A protein surface that mixes exposed leucines and aromatic rings with long, charged side chains poses a double problem: a partner must cover the nonpolar atoms without burying the charges unpaired. Here such a surface belongs to 6-hydroxymethyl-7,8-dihydropterin pyrophosphokinase from Thermoproteaceae, and the partner is a 79-residue minibinder. All the structures and binding outcomes described below are computed, not measured.

Target sequence: MWLTDPLEWQYIYTLAKSLLPGLSFHRDEEAAELASRLGGLPIGKLREFDWTRPVIYMPPFKRIAEGTVVVAVEGRTAKKLAGLGVRPHVVVTDLDFEPDYIDIGLIAVVHAHGDNIDRLAEYARGLRIYTVQTPPRPNTYNVGGFTDGDRAIYLAIAMGAREIIVSGFYPEEPIKRNDEVKRRKLALAKALIKRLSSRALLNMI

Starting binder: MRRRFSFSFLGDSSSSELDRLLRRLQDSGYSLYDEIVEDLEKIFFLGDELIARLPRSSFDPERWQRVFREFDDEEERRR

Predicted structure:
Amino acid sequence: MWLTDPLEWQYIYTLAKSLLPGLSFHRDEEAAELASRLGGLPIGKLREFDWTRPVIYMPPFKRIAEGTVVVAVEGRTAKKLAGLGVRPHVVVTDLDFEPDYIDIGLIAVVHAHGDNIDRLAEYARGLRIYTVQTPPRPNTYNVGGFTDGDRAIYLAIAMGAREIIVSGFYPEEPIKRNDEVKRRKLALAKALIKRLSSRALLNMI
Amino acid sequence: MRRRFSFSFLGDSSSSELDRLLRRLQDSGYSLYDEIVEDLEKIFFLGDELIARLPRSSFDPERWQRVFREFDDEEERRR
């Protein structure tokens, strides 16, 4: 099911293909087929949370704020929040950073793409909703976004959020490591988040 | 057959400026992170204007799947 305008996917994927030479649509299609077969919860389970003012935590973060639903970007963020006495409702992940901790949340929104096909089945046990970066297959959702951080904001807007608290953001990670792929991913994430500021009030903390 | 990804995904015609910006992204000549962000924002601005002028029927996810598959096939032939 589309949870964003298909044109948003066409934009995002075109830009990602242009920026990231290793991106494979063939492998993204394979990932989407696997996610469809694994099957997850219906999206209505996410809609049961109160999305009037979500708080989204991105690595690294420093500040805690009260929100109506707590979203952790990646397992490492869920782990850190739990250590601070904050339990996420939702974890948004591509299984890349400490996926052993994604079940700290009530529901894991797991992104299926060409680089994590081998991990999708390994982490399929638990309450899952699958997102994809192709036109959606049955039991999968295309929510837009590309990185876990920007995808979490696209997800919150799809759930009806008009005001979103965002704690942390990827640009504080070491761009200076001379990792061109990471620089391009972060630039795309930043541009997408700036684009989303016309659709919701983003309170960056 | 020479292949480069172009902004034709927005419709049957694309502006030369959109295609130029897309080629800049592909060619990866950037020295600064903010330069990439600026070009992405220009692409969004120009692309949104194009979408506003064209009928919705000009945009088809099934066609774009074929475009992305063809791009991958061409990349494999080059390597």

In the starting model, binder helix 2 lies across the target helices bearing Leu15 and Ala191, while helix 3 runs past target Trp9, Lys17 and Phe25. Mutations are always made in the best binder so far, called the template.

If you make S28G+D60S+F68Q, predicted binding falls sharply. Binder Phe68 nestles among target Trp9, Tyr13, Thr14, Lys17 and Phe25; the glutamine instead hydrogen-bonds to target Asp5 and the Leu7 backbone in a shifted pose. Losing the ring is a plausible cause, although Gly28 also forfeits a hydrogen bond to target Arg184.

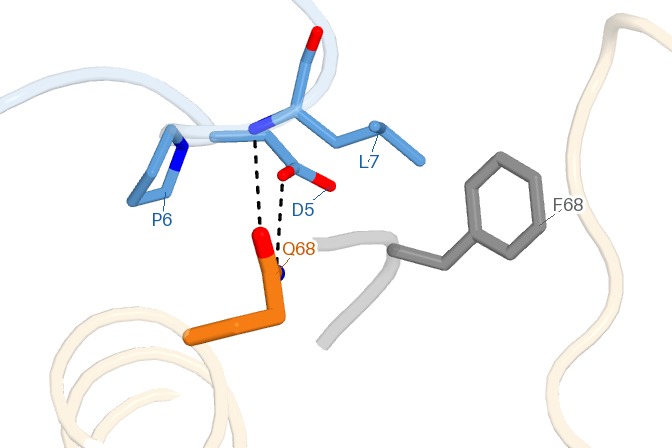
F68Q near target Asp5, Pro6 and Leu7, with the old binder overlaid on the new pose, the old side chain gray, the new one orange and target residues blue. Here and below, any dashes link polar atoms that lie close in one sampled model; the text counts only contacts that most of the models share.

Modeled next is F5R+L22F+E41I, which appears to impair binding severely. In the template, Phe5 and Leu22 touch target Thr14, and Glu41 pairs with target Lys194. Isoleucine cannot form that salt bridge, but the variant has no reliable pose from which to apportion blame.

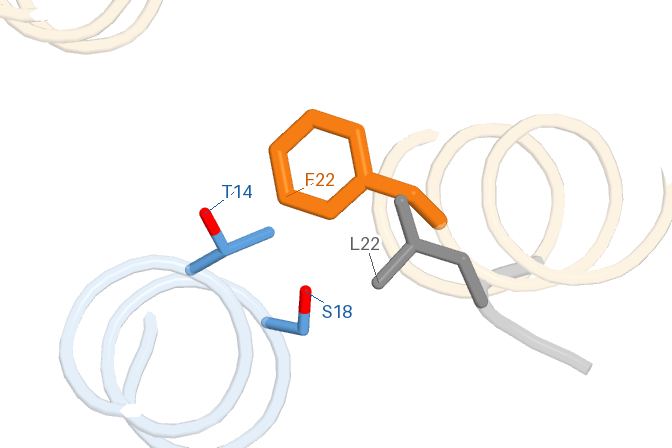
L22F beside target Thr14 and Ser18.

With Y33I+D34G+E41Y applied, predicted binding is greatly reduced, and the binder's placement is uncertain. The mutations remove the carboxylates that pair with target Lys190 and Lys194, along with a ring lying against target Ile175 and Leu186. Lost charge complementarity may contribute.

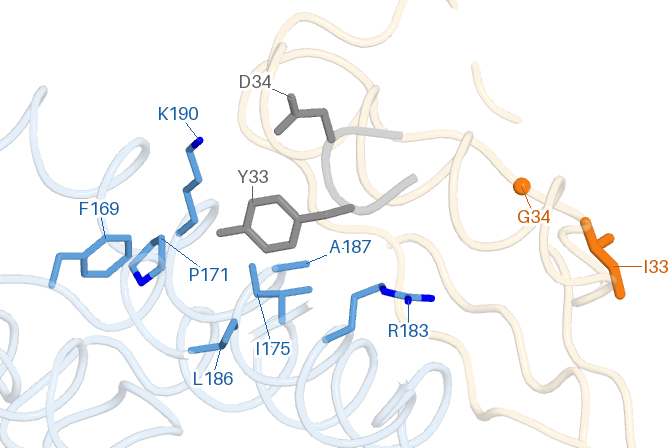
Y33I+D34G, overlaid on the template pose, near target Ile175, Leu186 and Lys190.

One would expect F9Y+F44Y+Q65L to bind far more weakly than the template. Binder Tyr9 hydrogen-bonds to target Thr14 but leaves Tyr11, while binder Tyr44 and Leu65 keep their predecessors' neighbors. Binder Asp48 loses its hydrogen bonds to target Tyr11. A hydroxyl may be costly in the largely nonpolar site around position 44, though the contacts hardly explain so large a drop.

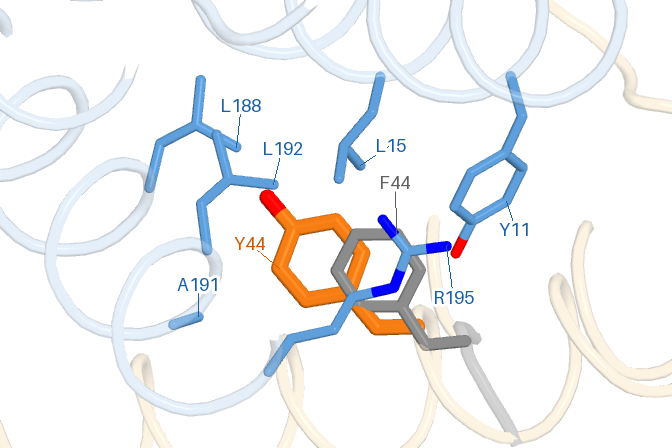
F44Y among target Tyr11, Leu15, Ala191, Leu192 and Arg195.

The computed verdict on Q26L+I36D+I43V is a much worse binder. No dependable pose emerges. Template Ile36 rests against target Arg183, Arg184 and Ala187, and an aspartate, despite the nearby positive charges, probably cannot replace that packing. The other mutations alter contacts with target Ser18 and Leu15 and may share responsibility.

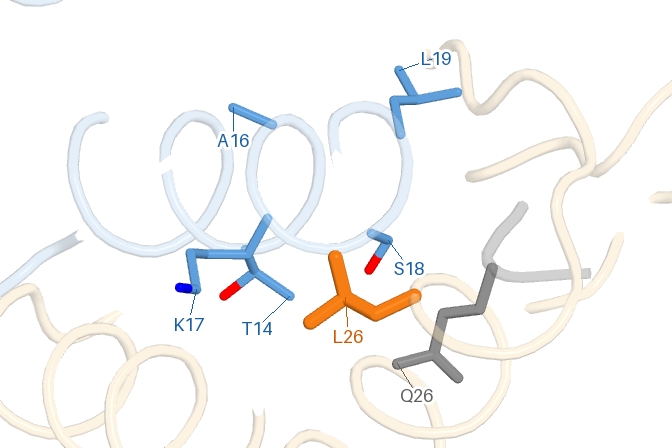
Q26L, overlaid on the template pose, near target Lys17, Ser18 and Leu19.

According to the prediction, R56W+W64S+Q65Y makes the binder worse at holding the target. Binder Trp56 finds no lasting partner to replace the arginine's salt bridge with target Asp5. Ser64 trades ring packing on target Trp9 and Gln10 for a hydrogen bond to the latter, and Tyr65 merely preserves contact with target Phe25 and Pro135.

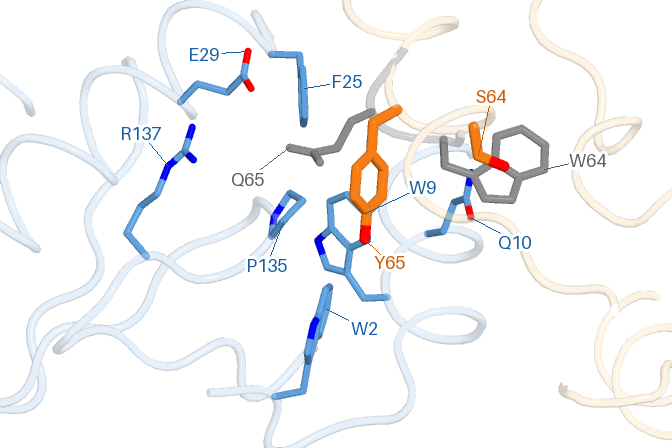
W64S+Q65Y near target Trp9, Gln10, Phe25 and Pro135.

If you make F44W+F71L+E76Q, predicted binding goes down. The larger Trp44 reaches target Ile12 but leaves Ala191, and binder Asp48 again loses its hydrogen bonds to target Tyr11, perhaps through crowding. Leu71 still touches target Lys17, and binder position 76 has little contact to lose.

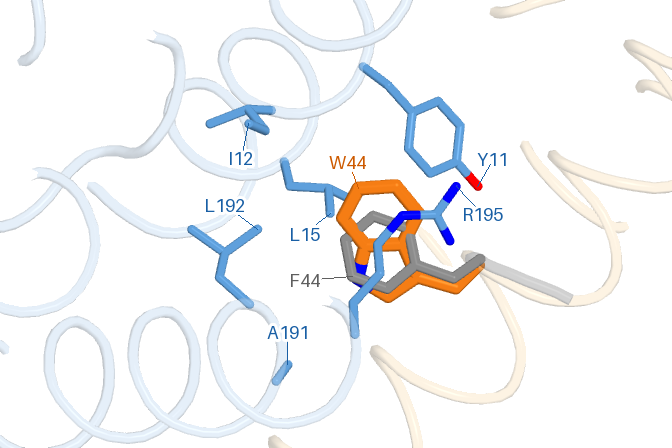
F44W among target Tyr11, Ile12, Leu15 and Leu192.

When F44L+D48L+R56Y is modeled, it appears to impair binding. The smaller Leu44 no longer reaches target Tyr11 or Arg195. Leu48 and Tyr56 find packing contacts but give up salt bridges to target Arg195 and Asp5, respectively, apparently a poor exchange.

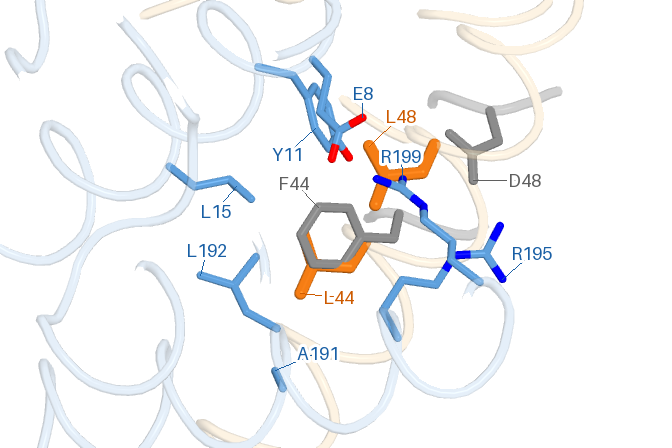
F44L+D48L near target Glu8, Tyr11, Leu15 and Arg195.

With I51V+F71Y+E75I applied, binding is predicted to be enhanced, and this variant becomes the template. Val51 keeps target Leu7 but loses Tyr11 in this model, Tyr71 lies against target Lys17 as the phenylalanine does, and binder position 75 remains without a consistent partner. These contacts do not explain the gain.

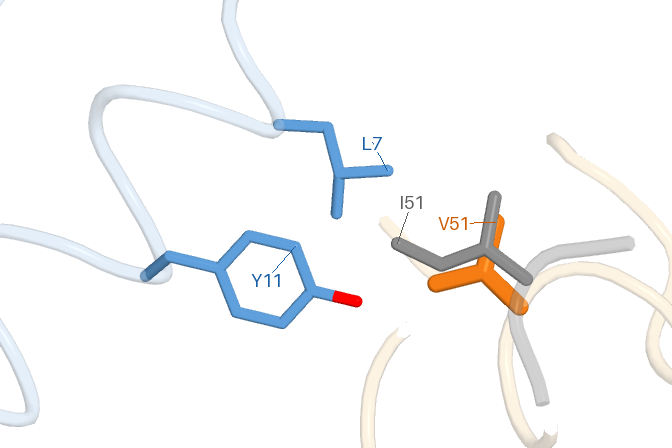
I51V beside target Leu7 and Tyr11.

One would expect Y33L+D34S+I36Y to bind much more weakly than this new template. Leu33 retains most of the tyrosine's neighbors and Tyr36 gains a hydrogen bond to target Arg184, but both lose target Arg183. Ser34 abandons the salt bridge with target Lys190. Either that loss or the extra bulk at binder position 36 could matter.

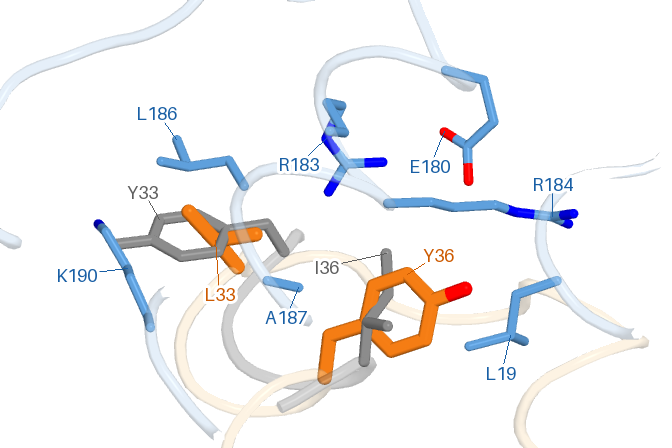
Y33L+I36Y near target Arg183, Arg184, Ala187 and Lys190.

For Y33E+W64M+Y71F, the computed verdict is a worse binder. Glu33 keeps target Ile175 and Arg183 but leaves Ala187 and Lys190. Met64 loses a hydrogen bond to target Gln10 while reaching Trp9 and Pro135, and Phe71 adds target Pro21. This mixed exchange singles out no cause.

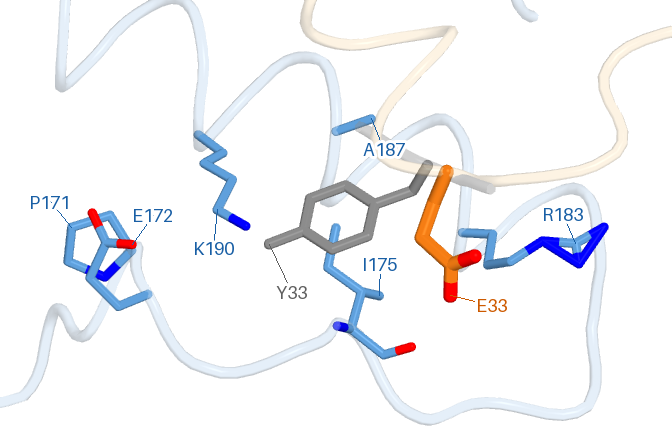
Y33E near target Ile175, Arg183, Ala187 and Lys190.

According to the prediction, Y33Q+I36V+V37E makes the binder far worse at holding the target. No pose can be trusted. All three template residues cover target Ala187, so shrinking one and making the others more polar plausibly breaks up a shared nonpolar patch.

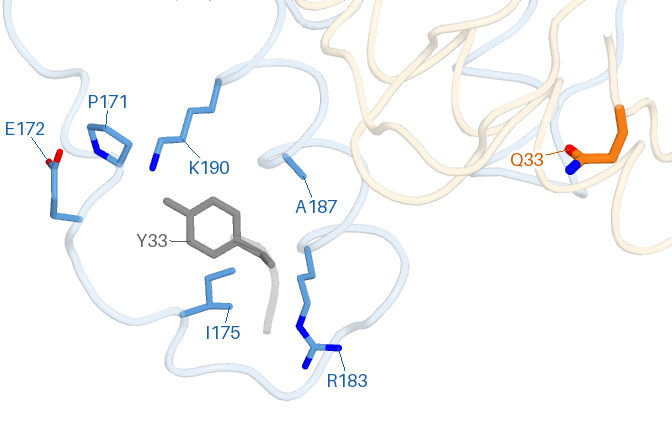
Y33Q, overlaid on the template pose, near target Ile175, Arg183 and Ala187.

If you make I36R+E41D+D73S, predicted binding drops steeply, leaving no well-defined complex. Arg36 would bring positive charge beside target Arg183 and Arg184, and the shorter Asp41 may struggle to reach target Lys194. Binder Asp73 has no persistent contact in this template and seems a less likely cause.

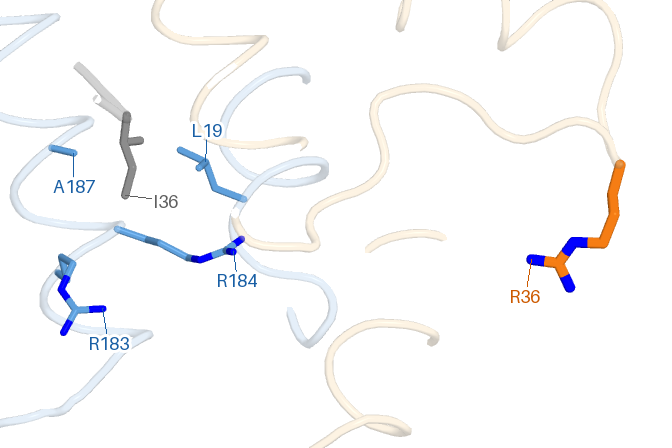
I36R, overlaid on the template pose, near target Arg183, Arg184 and Ala187.

Modeled here is Y33E+L40I+W64M, which appears to enhance binding and becomes the template. Glu33 lies along target Arg183, Leu186 and Ala187, a basic neighborhood that may suit its charge. Ile40 keeps target Leu15, Leu188 and Ala191 while releasing Leu19 and Ala187, and Met64 touches target Gln10. A backbone hydrogen bond from binder Asp27 to target Arg184 replaces the bond from binder Ser28. Because Y33E+W64M fares worse alongside Y71F, the difference points to Ile40, retention of Tyr71, or both.

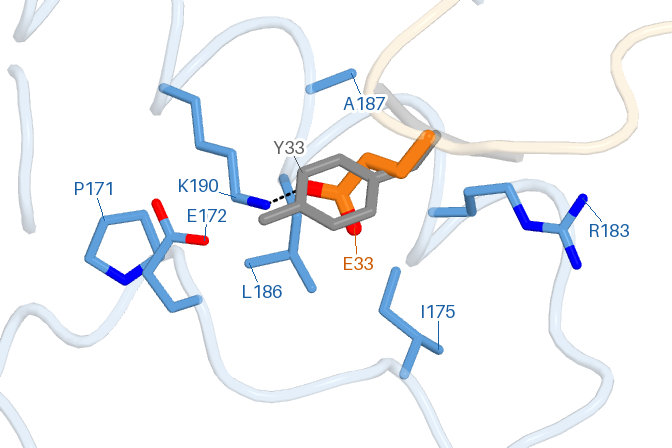
Y33E near target Arg183, Leu186 and Ala187.

With R4F+I43V+F68Q applied, predicted binding is severely reduced, and no convincing pose remains. Binder position 4 has no regular target contact, whereas Ile43 touches target Leu15 and Phe68 fills the site lined by target Trp9, Tyr13 and Phe25. I43V and F68Q each appear in an earlier large loss, so both are suspect.

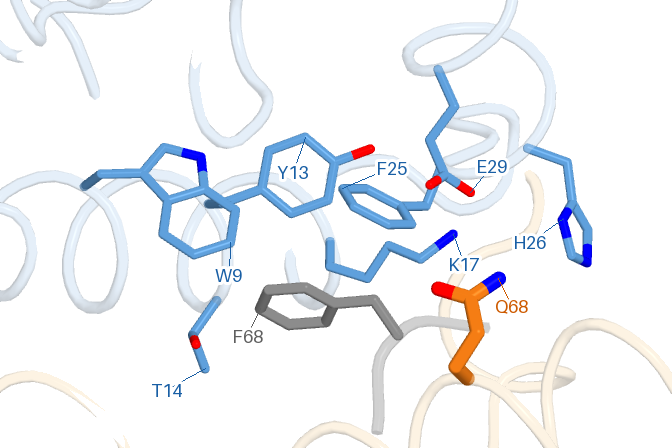
F68Q, overlaid on the template pose, among target Trp9, Tyr13, Lys17 and Phe25.

One would expect F9Q+R56I+M64Q to bind far more weakly than the template. Its placement is unresolved, but the mutations remove a ring from target Gln10, Tyr11 and Thr14, the charge paired with target Asp5, and methionine packing on target Gln10. Glutamines probably cover this surface poorly.

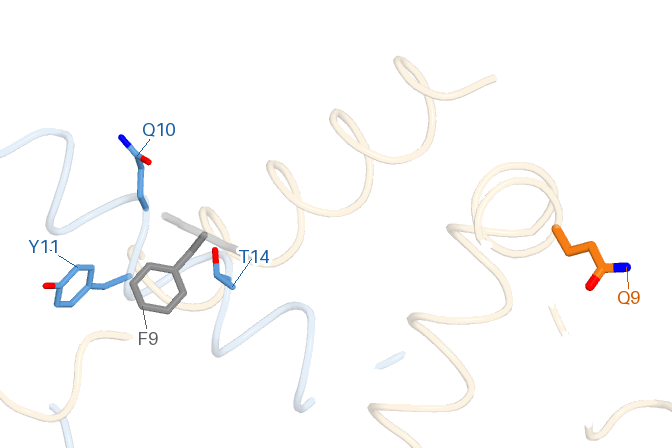
F9Q, overlaid on the template pose, beside target Gln10, Tyr11 and Thr14.

The best design overall carries Y33E+L40I+I51V+W64M+F71Y+E75I. It is predicted to bind better than the starting binder, with a confidently modeled interface.

Final binder: MRRRFSFSFLGDSSSSELDRLLRRLQDSGYSLEDEIVEDIEKIFFLGDELVARLPRSSFDPERMQRVFREYDDEIERRR

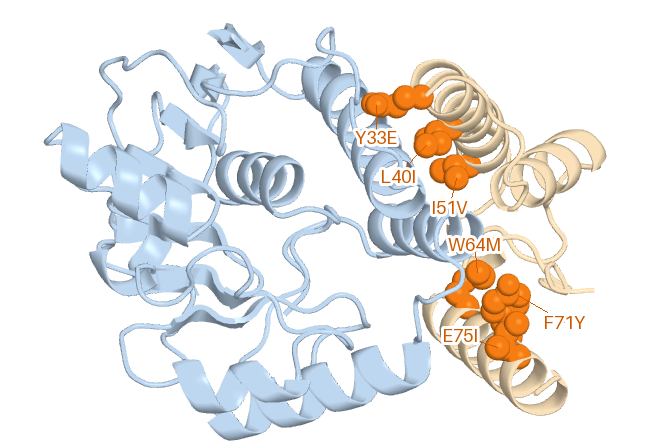
The final complex, with the target pale blue, the binder pale orange and side chains that differ from the start as orange spheres.

For this target, the predictions favor nonpolar anchors bordered by matched charges, although no mutation is tested alone. Binder Phe44 suits the site between target Tyr11, Leu15 and Leu192; variants carrying tyrosine, tryptophan or leucine there all fare worse. Binder Phe68 suits the aromatic site at target Trp9, Tyr13 and Phe25, and binder Phe9 covers target Tyr11 and Thr14. Aliphatic side chains at binder positions 36, 37, 40 and 43 complete the core. Around it, binder Asp34, Glu41, Asp48 and Arg56 pair with target Lys190, Lys194, Arg195 and Asp5, respectively. Binder Arg69 and Asp72, never varied, pair with target Glu29 and Lys17.

The predictions leave room for change at binder positions 33, 40, 51, 64, 71 and 75, depending on the accompanying mutations. They disfavor polar replacements for the phenylalanine anchors, charge or bulk at position 36, and removal of the bordering salt bridges.